# Mutating a minibinder against VapC

The target is the tRNA(fMet)-specific endonuclease VapC from the Terrabacteria group.

Target sequence: MYLLDTHYCSLILLENQAIIQTIEQIGETNIATSVITAGELIYMAENSKNKQQNLSLINHFIEDIRVYYIDEEIAKVYGQIKAALIKEFGPQQKTKRKTTKITELGFDENDLWIAAITRFHDLTLVTSDSDFTRIQTVINLTLENWRT

Starting binder sequence: MRAERGEEAEERRERKERFLRRVAEDPEAAELYERIKGNATLIFQAVMADPPDDMDGNVEEMKELARAYR

All structures and binding changes here come from computer predictions, not laboratory measurements.

## Helix 3 and the surface around target L14

Q: Binder F44 lies against target L13, L14, M44, L57 and I58. What does F44->R do?

A: It is predicted to be deleterious, and no reliable binding arrangement emerges. This hydrophobic patch probably offers little to compensate for burying a charge.

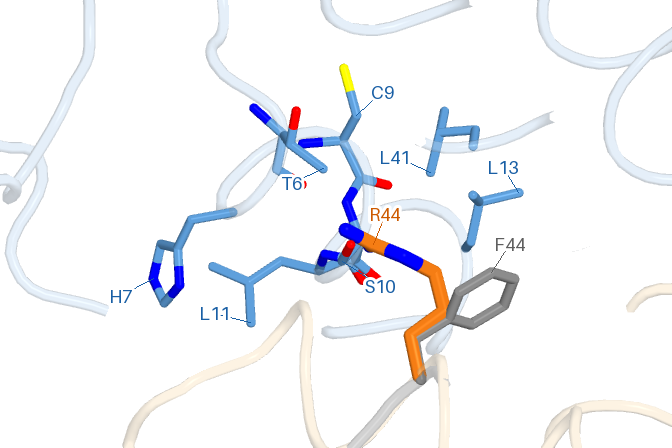
F44->R overlaid on the earlier pose near target S10, L11 and L13, with the old side chain gray, the new one orange and target residues blue. These views use one predicted model apiece and draw its polar contacts as dashes; the description keeps to bonds found in a majority of the models.

Q: Next door, binder I43 touches target L14. How does I43->W fare?

A: The prediction is deleterious, with the binder's placement left uncertain. Tryptophan is also hydrophobic, so its bulk may be the difficulty.

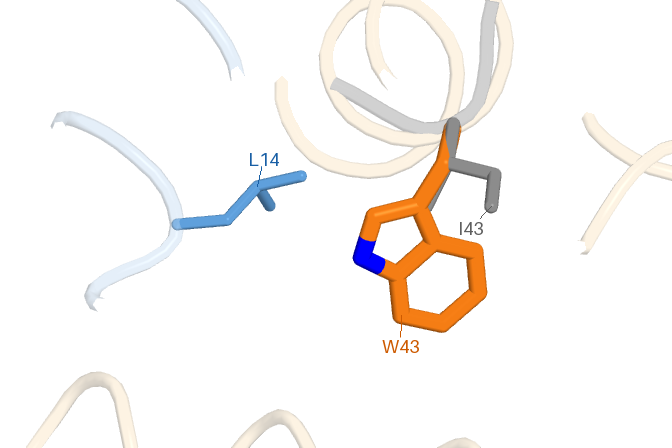
I43->W beside target L14.

Q: Binder A40 nestles against target H7, S10 and L11, and its backbone hydrogen-bonds to H7. What about A40->R?

A: This too is predicted to be deleterious. There is no dependable complex to inspect, but a long, charged side chain plausibly overfills a space suited to a methyl group.

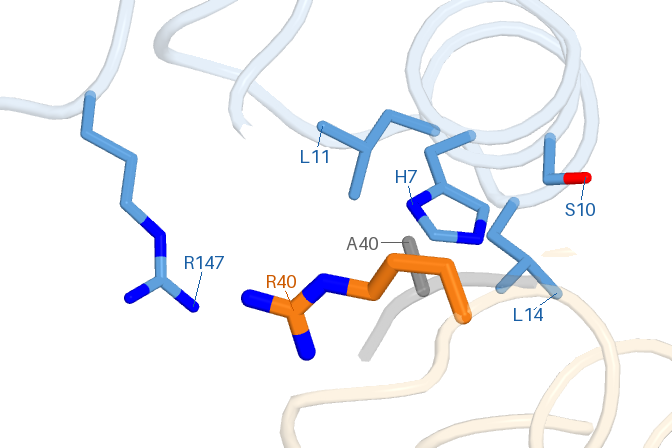
A40->R near target H7, S10, L11 and R147.

## The two ends of helix 3

Q: In the loop after the helix, binder P51 grazes target K49 and N50. Does P51->L matter?

A: It is predicted to be neutral, so the starting design remains the current lead. Leucine finds no lasting partner, which may explain the indifference, although binder M48 gains contact with target M44.

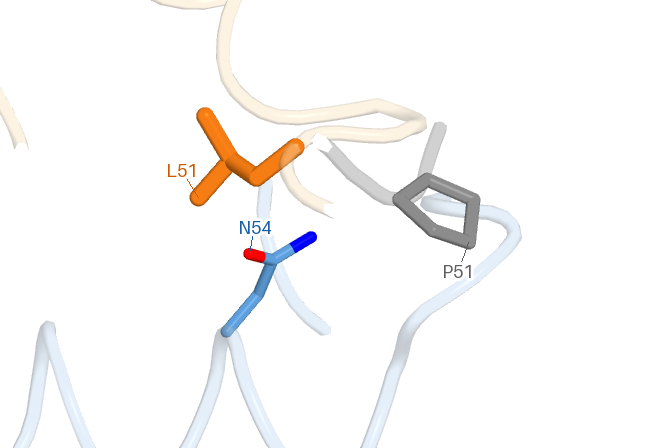
P51->L near target N54, with the old binder overlaid on the new pose.

Q: What happens when A40->G removes the binder's methyl group beside target H7, S10 and L11?

A: The predicted effect is neutral, and the mutation is not kept. The backbone bond to target H7 survives, while the packing disappears, as does binder T41's hydrogen bond to target S10. Those contacts seem dispensable in this design.

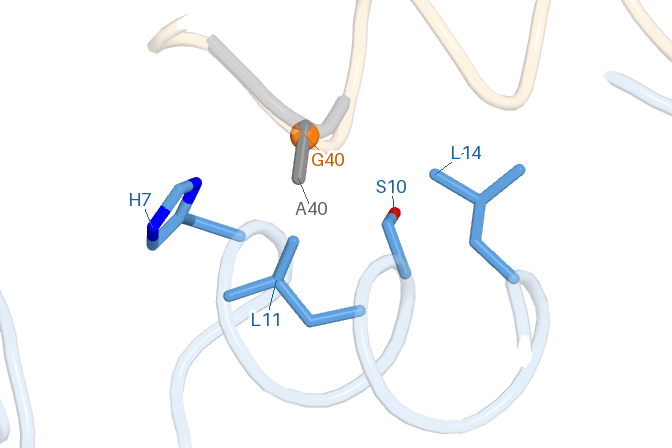
A40->G with target H7, S10, L11 and L14.

## The N-terminal loop and helix 1

Q: Binder A3 has no consistent partner, while binder R12 touches target L57 and forms a salt bridge with target E15. What comes of A3->Q + R12->K?

A: The pair is predicted to be neutral and is set aside. Glutamine stays unengaged, and lysine keeps the bridge but leaves L57. Binder R13 loses its own bridge to E15, while binder M48 meets target M44. Retaining the positive charge may be what makes the swap tolerable.

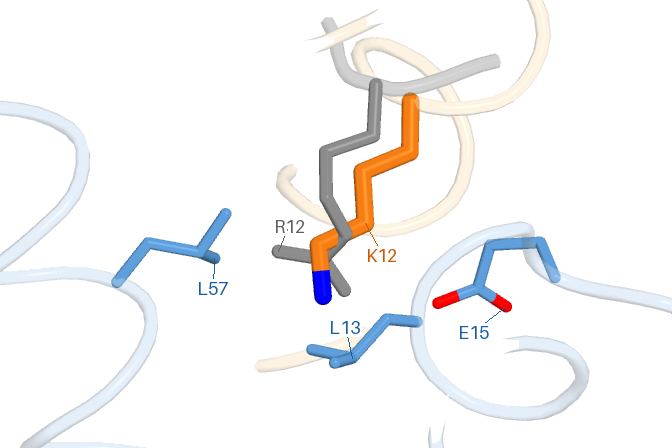
R12->K with target L13, E15 and L57.

Q: Binder E4 sits near target D64, another negative charge. How does E4->M turn out?

A: It is predicted to be strongly beneficial, and this variant becomes the current lead. Methionine settles against target I20, I23, E24 and E28. Binder R2 also gains packing and a hydrogen bond with target H60, plus a salt bridge with target E63. The mutation likely both relieves repulsion and gives the loop a hydrophobic anchor on the isoleucines.

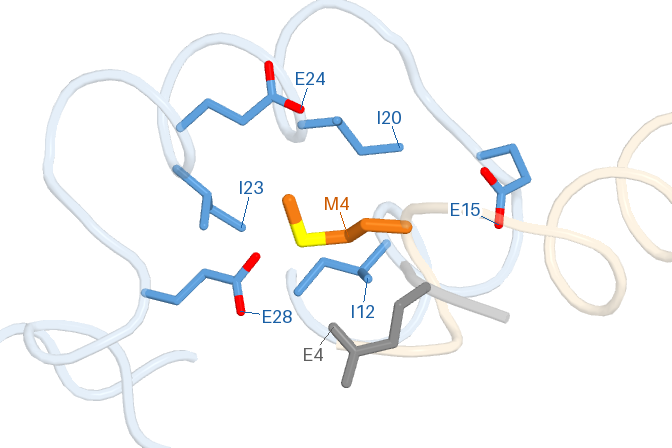
E4->M near target I20, I23, E24 and E28, with the old binder overlaid on the new pose.

## The edges of the interface

Q: In the current lead, binder P51 rests against target N50. What does P51->H do?

A: The prediction is strongly deleterious, with no trustworthy docking. Losing proline's rigidity is an incomplete explanation, since leucine is tolerated in the starting design. The contacts leave the cause open.

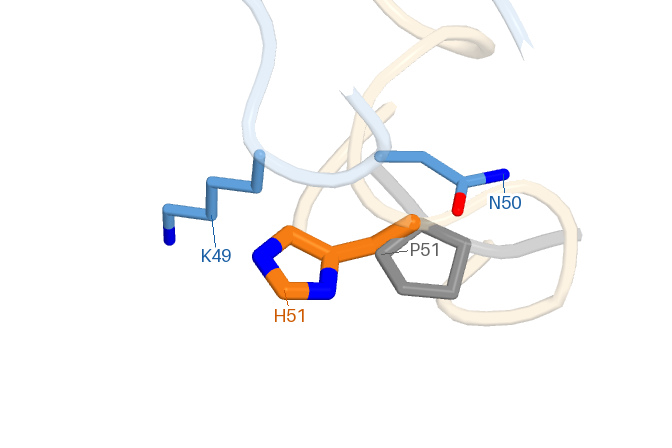
P51->H overlaid on the earlier pose beside target K49 and N50.

Q: Binder A3 skims target I12, L13, E15 and F61, and binder A9 just reaches E15. What follows from A3->Y + A9->K?

A: Together they are predicted to be deleterious. Tyrosine lies against target I12, L13, L57, F61 and D64, its backbone bonding to D64, and lysine meets E15. However, binder M1 leaves target F61 and binder R2 leaves target H60. The new contacts may displace more useful ones, though neither mutation can be singled out.

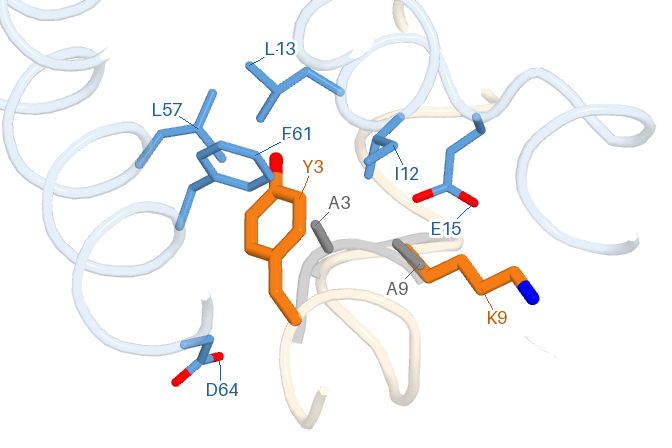
A3->Y + A9->K with target I12, L13, E15, L57, F61 and D64.

## Target helices around I20 and H7

Q: Binder M4 contacts target I20, I23, E24 and E28, while binder A40 adjoins target H7, S10 and L11. How does M4->F + A40->G fare?

A: This round is predicted to be deleterious. Phenylalanine misses E24, and glycine retains only the backbone bond to H7. Binder F44 gains contact with target S10, but binder R2 and T41 lose hydrogen bonds to target H60 and S10. The rigid ring may fit less well than flexible methionine, though glycine's neutral result comes from an earlier lead.

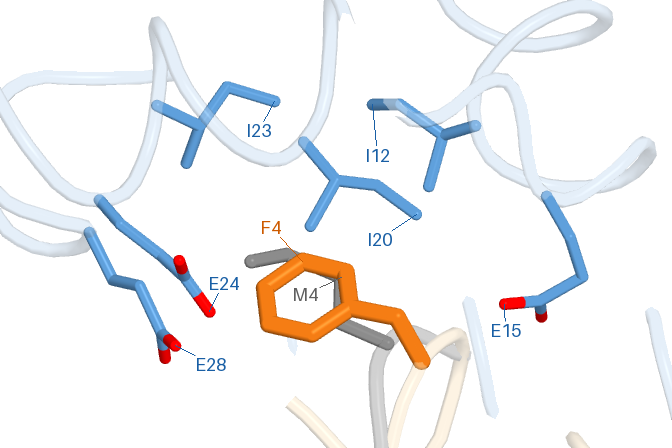
M4->F among target I20, I23, E24 and E28.

Q: With binder A9 brushing target E15, and binder A40 tucked against target H7, S10 and L11, what about A9->R + A40->L?

A: The combination is predicted to be strongly deleterious, and the binder cannot be placed with confidence. Crowding at position 40 would agree with the A40->R round, but A9->R may contribute.

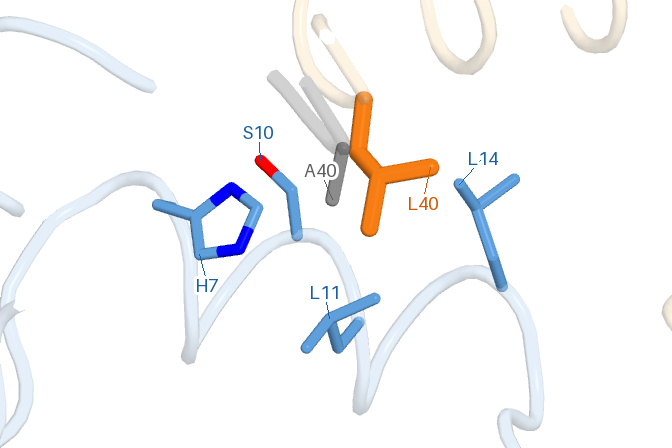
A40->L with target H7, S10, L11 and L14.

## Along helix 3 and its flanking loops

Q: Binder M48 touches target M44, A45, N54 and I58, with a backbone hydrogen bond to N54. What is the effect of M48->F?

A: It is predicted to be deleterious. The backbone bond persists, but the packing is gone, as is binder R2's hydrogen bond to target H60. A flat ring probably cannot follow this surface as methionine does.

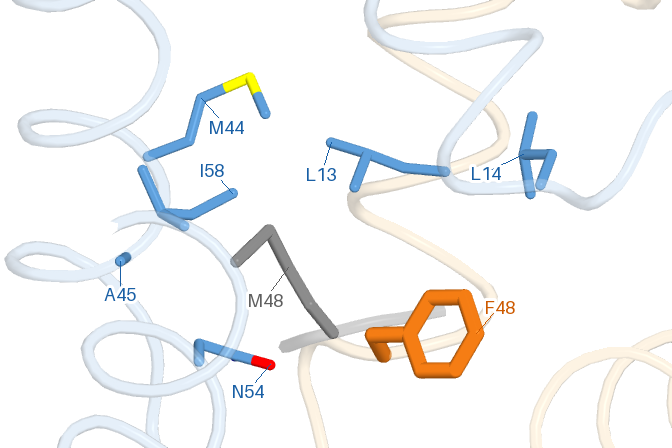
M48->F with target M44, A45, N54 and I58.

Q: Just before the helix, binder N39 makes glancing contact with target H7. Does N39->D make a difference?

A: The mutation is predicted to be neutral and is not carried forward. Aspartate is equally peripheral, so its charge probably has little to act on.

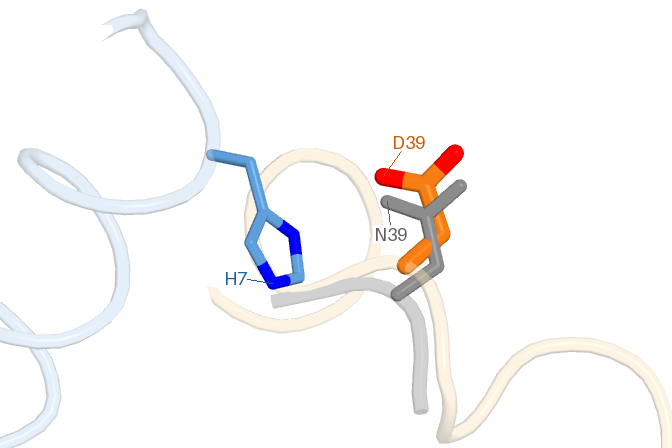
N39->D beside target H7.

Q: Binder M1 touches target F61 and D64 and bonds through its backbone to target E28. Binder F44 covers target L13, L14, M44, L57 and I58. What does M1->K + F44->S do?

A: The predicted result is strongly deleterious, without a credible bound structure. Small, polar serine would leave the hydrophobic patch poorly covered, consistent with the F44->R round, but the lysine's share is unknown.

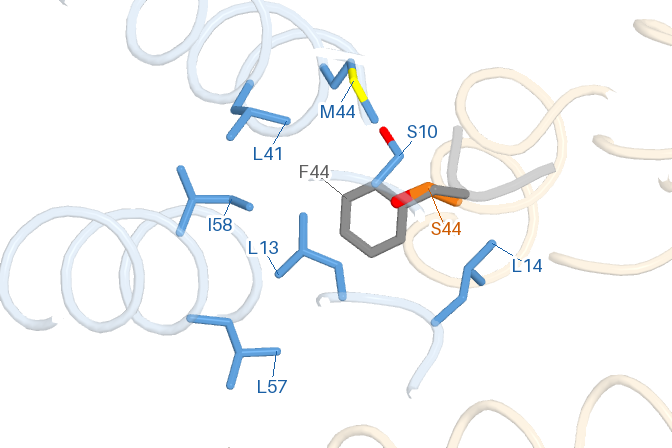
F44->S with target L13, L14, M44, L57 and I58.

Q: Binder D50 lightly contacts target K49 and N50 in the current lead. How does D50->G turn out?

A: It is predicted to be beneficial and joins E4->M in the current lead. Glycine's contact is just as faint, and binder R2 loses its hydrogen bond to target H60, so contacts do not explain the gain. Extra backbone freedom might let the loop relax.

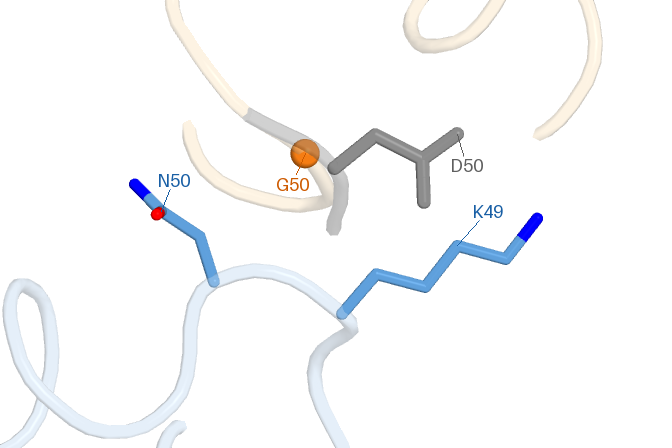
D50->G beside target K49 and N50.

Q: Binder M48 now touches and hydrogen-bonds to target N54, while binder A49 bonds backbone to backbone with target K49 and N50. What comes of M48->W + A49->G?

A: The pair is predicted to be strongly deleterious. Tryptophan keeps the N54 bond but leans on target L14, and glycine bonds only to K49. Binder R12 gains packing with target E15, while binder K16 and T41 lose theirs with target L14 and T6. An ill-fitting ring, as suspected for M48->F, or slack from consecutive glycines could be responsible.

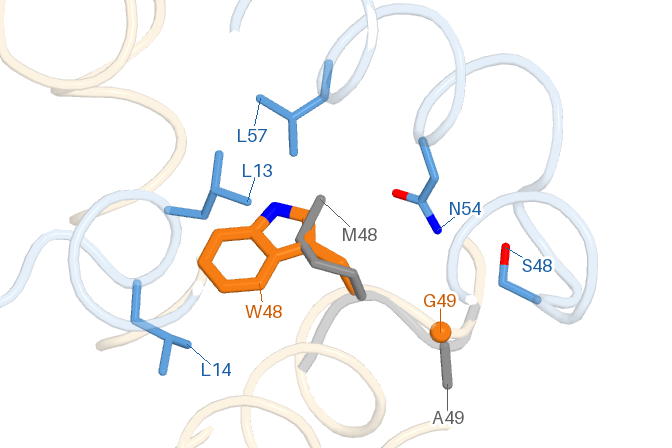
M48->W + A49->G with target L13, L14, S48, N54 and L57.

Q: Binder I43 meets target L14, and binder Q45 meets target M44. What about I43->T + Q45->V?

A: This round is predicted to be beneficial, and both mutations enter the current lead. Each keeps its partner. Binder M4 gains contact with target E24, binder M48 reaches target L14, and binder A49's backbone bonds to target N54. Binder K16, T41 and F44 lose packing with target L14, T6 and I58, respectively. Valine may suit the nonpolar methionine, and smaller threonine may let the helix resettle, but their effects cannot be separated.

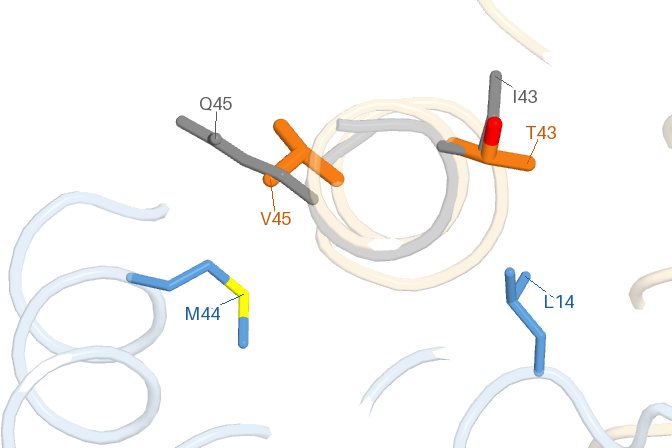
I43->T + Q45->V with target L14 and M44.

## The whole interface

The best design overall carries E4->M + I43->T + Q45->V + D50->G. Together these are predicted to be strongly beneficial relative to the start, and the interface is modelled with confidence.

Final binder sequence: MRAMRGEEAEERRERKERFLRRVAEDPEAAELYERIKGNATLTFVAVMAGPPDDMDGNVEEMKELARAYR

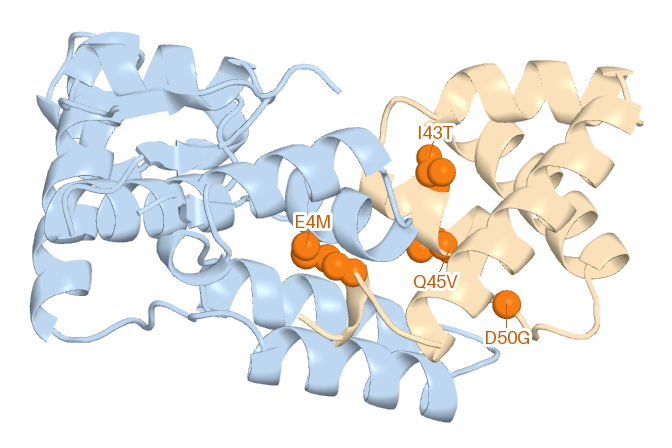
The final complex, with the target pale blue, the binder pale orange and side chains that differ from the start as orange spheres.

The predictions favor two hydrophobic anchors on the binder: F44 on target L13, L14, M44 and L57, and flexible M4 on target I20 and I23. Along binder helix 3, they favor a small residue at 40, methionine at 48 and the compact T43 and V45 pair, followed by glycine at loop position 50. Binder arginines 2, 5, 12 and 13 complement the target's acidic E63, D64, E28 and E15 in the model, though these pairings are mostly untested.

On the binder, the predictions argue against a negative charge at 4, polar residues at 44, bulk at 40 or 43, aromatic rings at 48 and histidine at 51.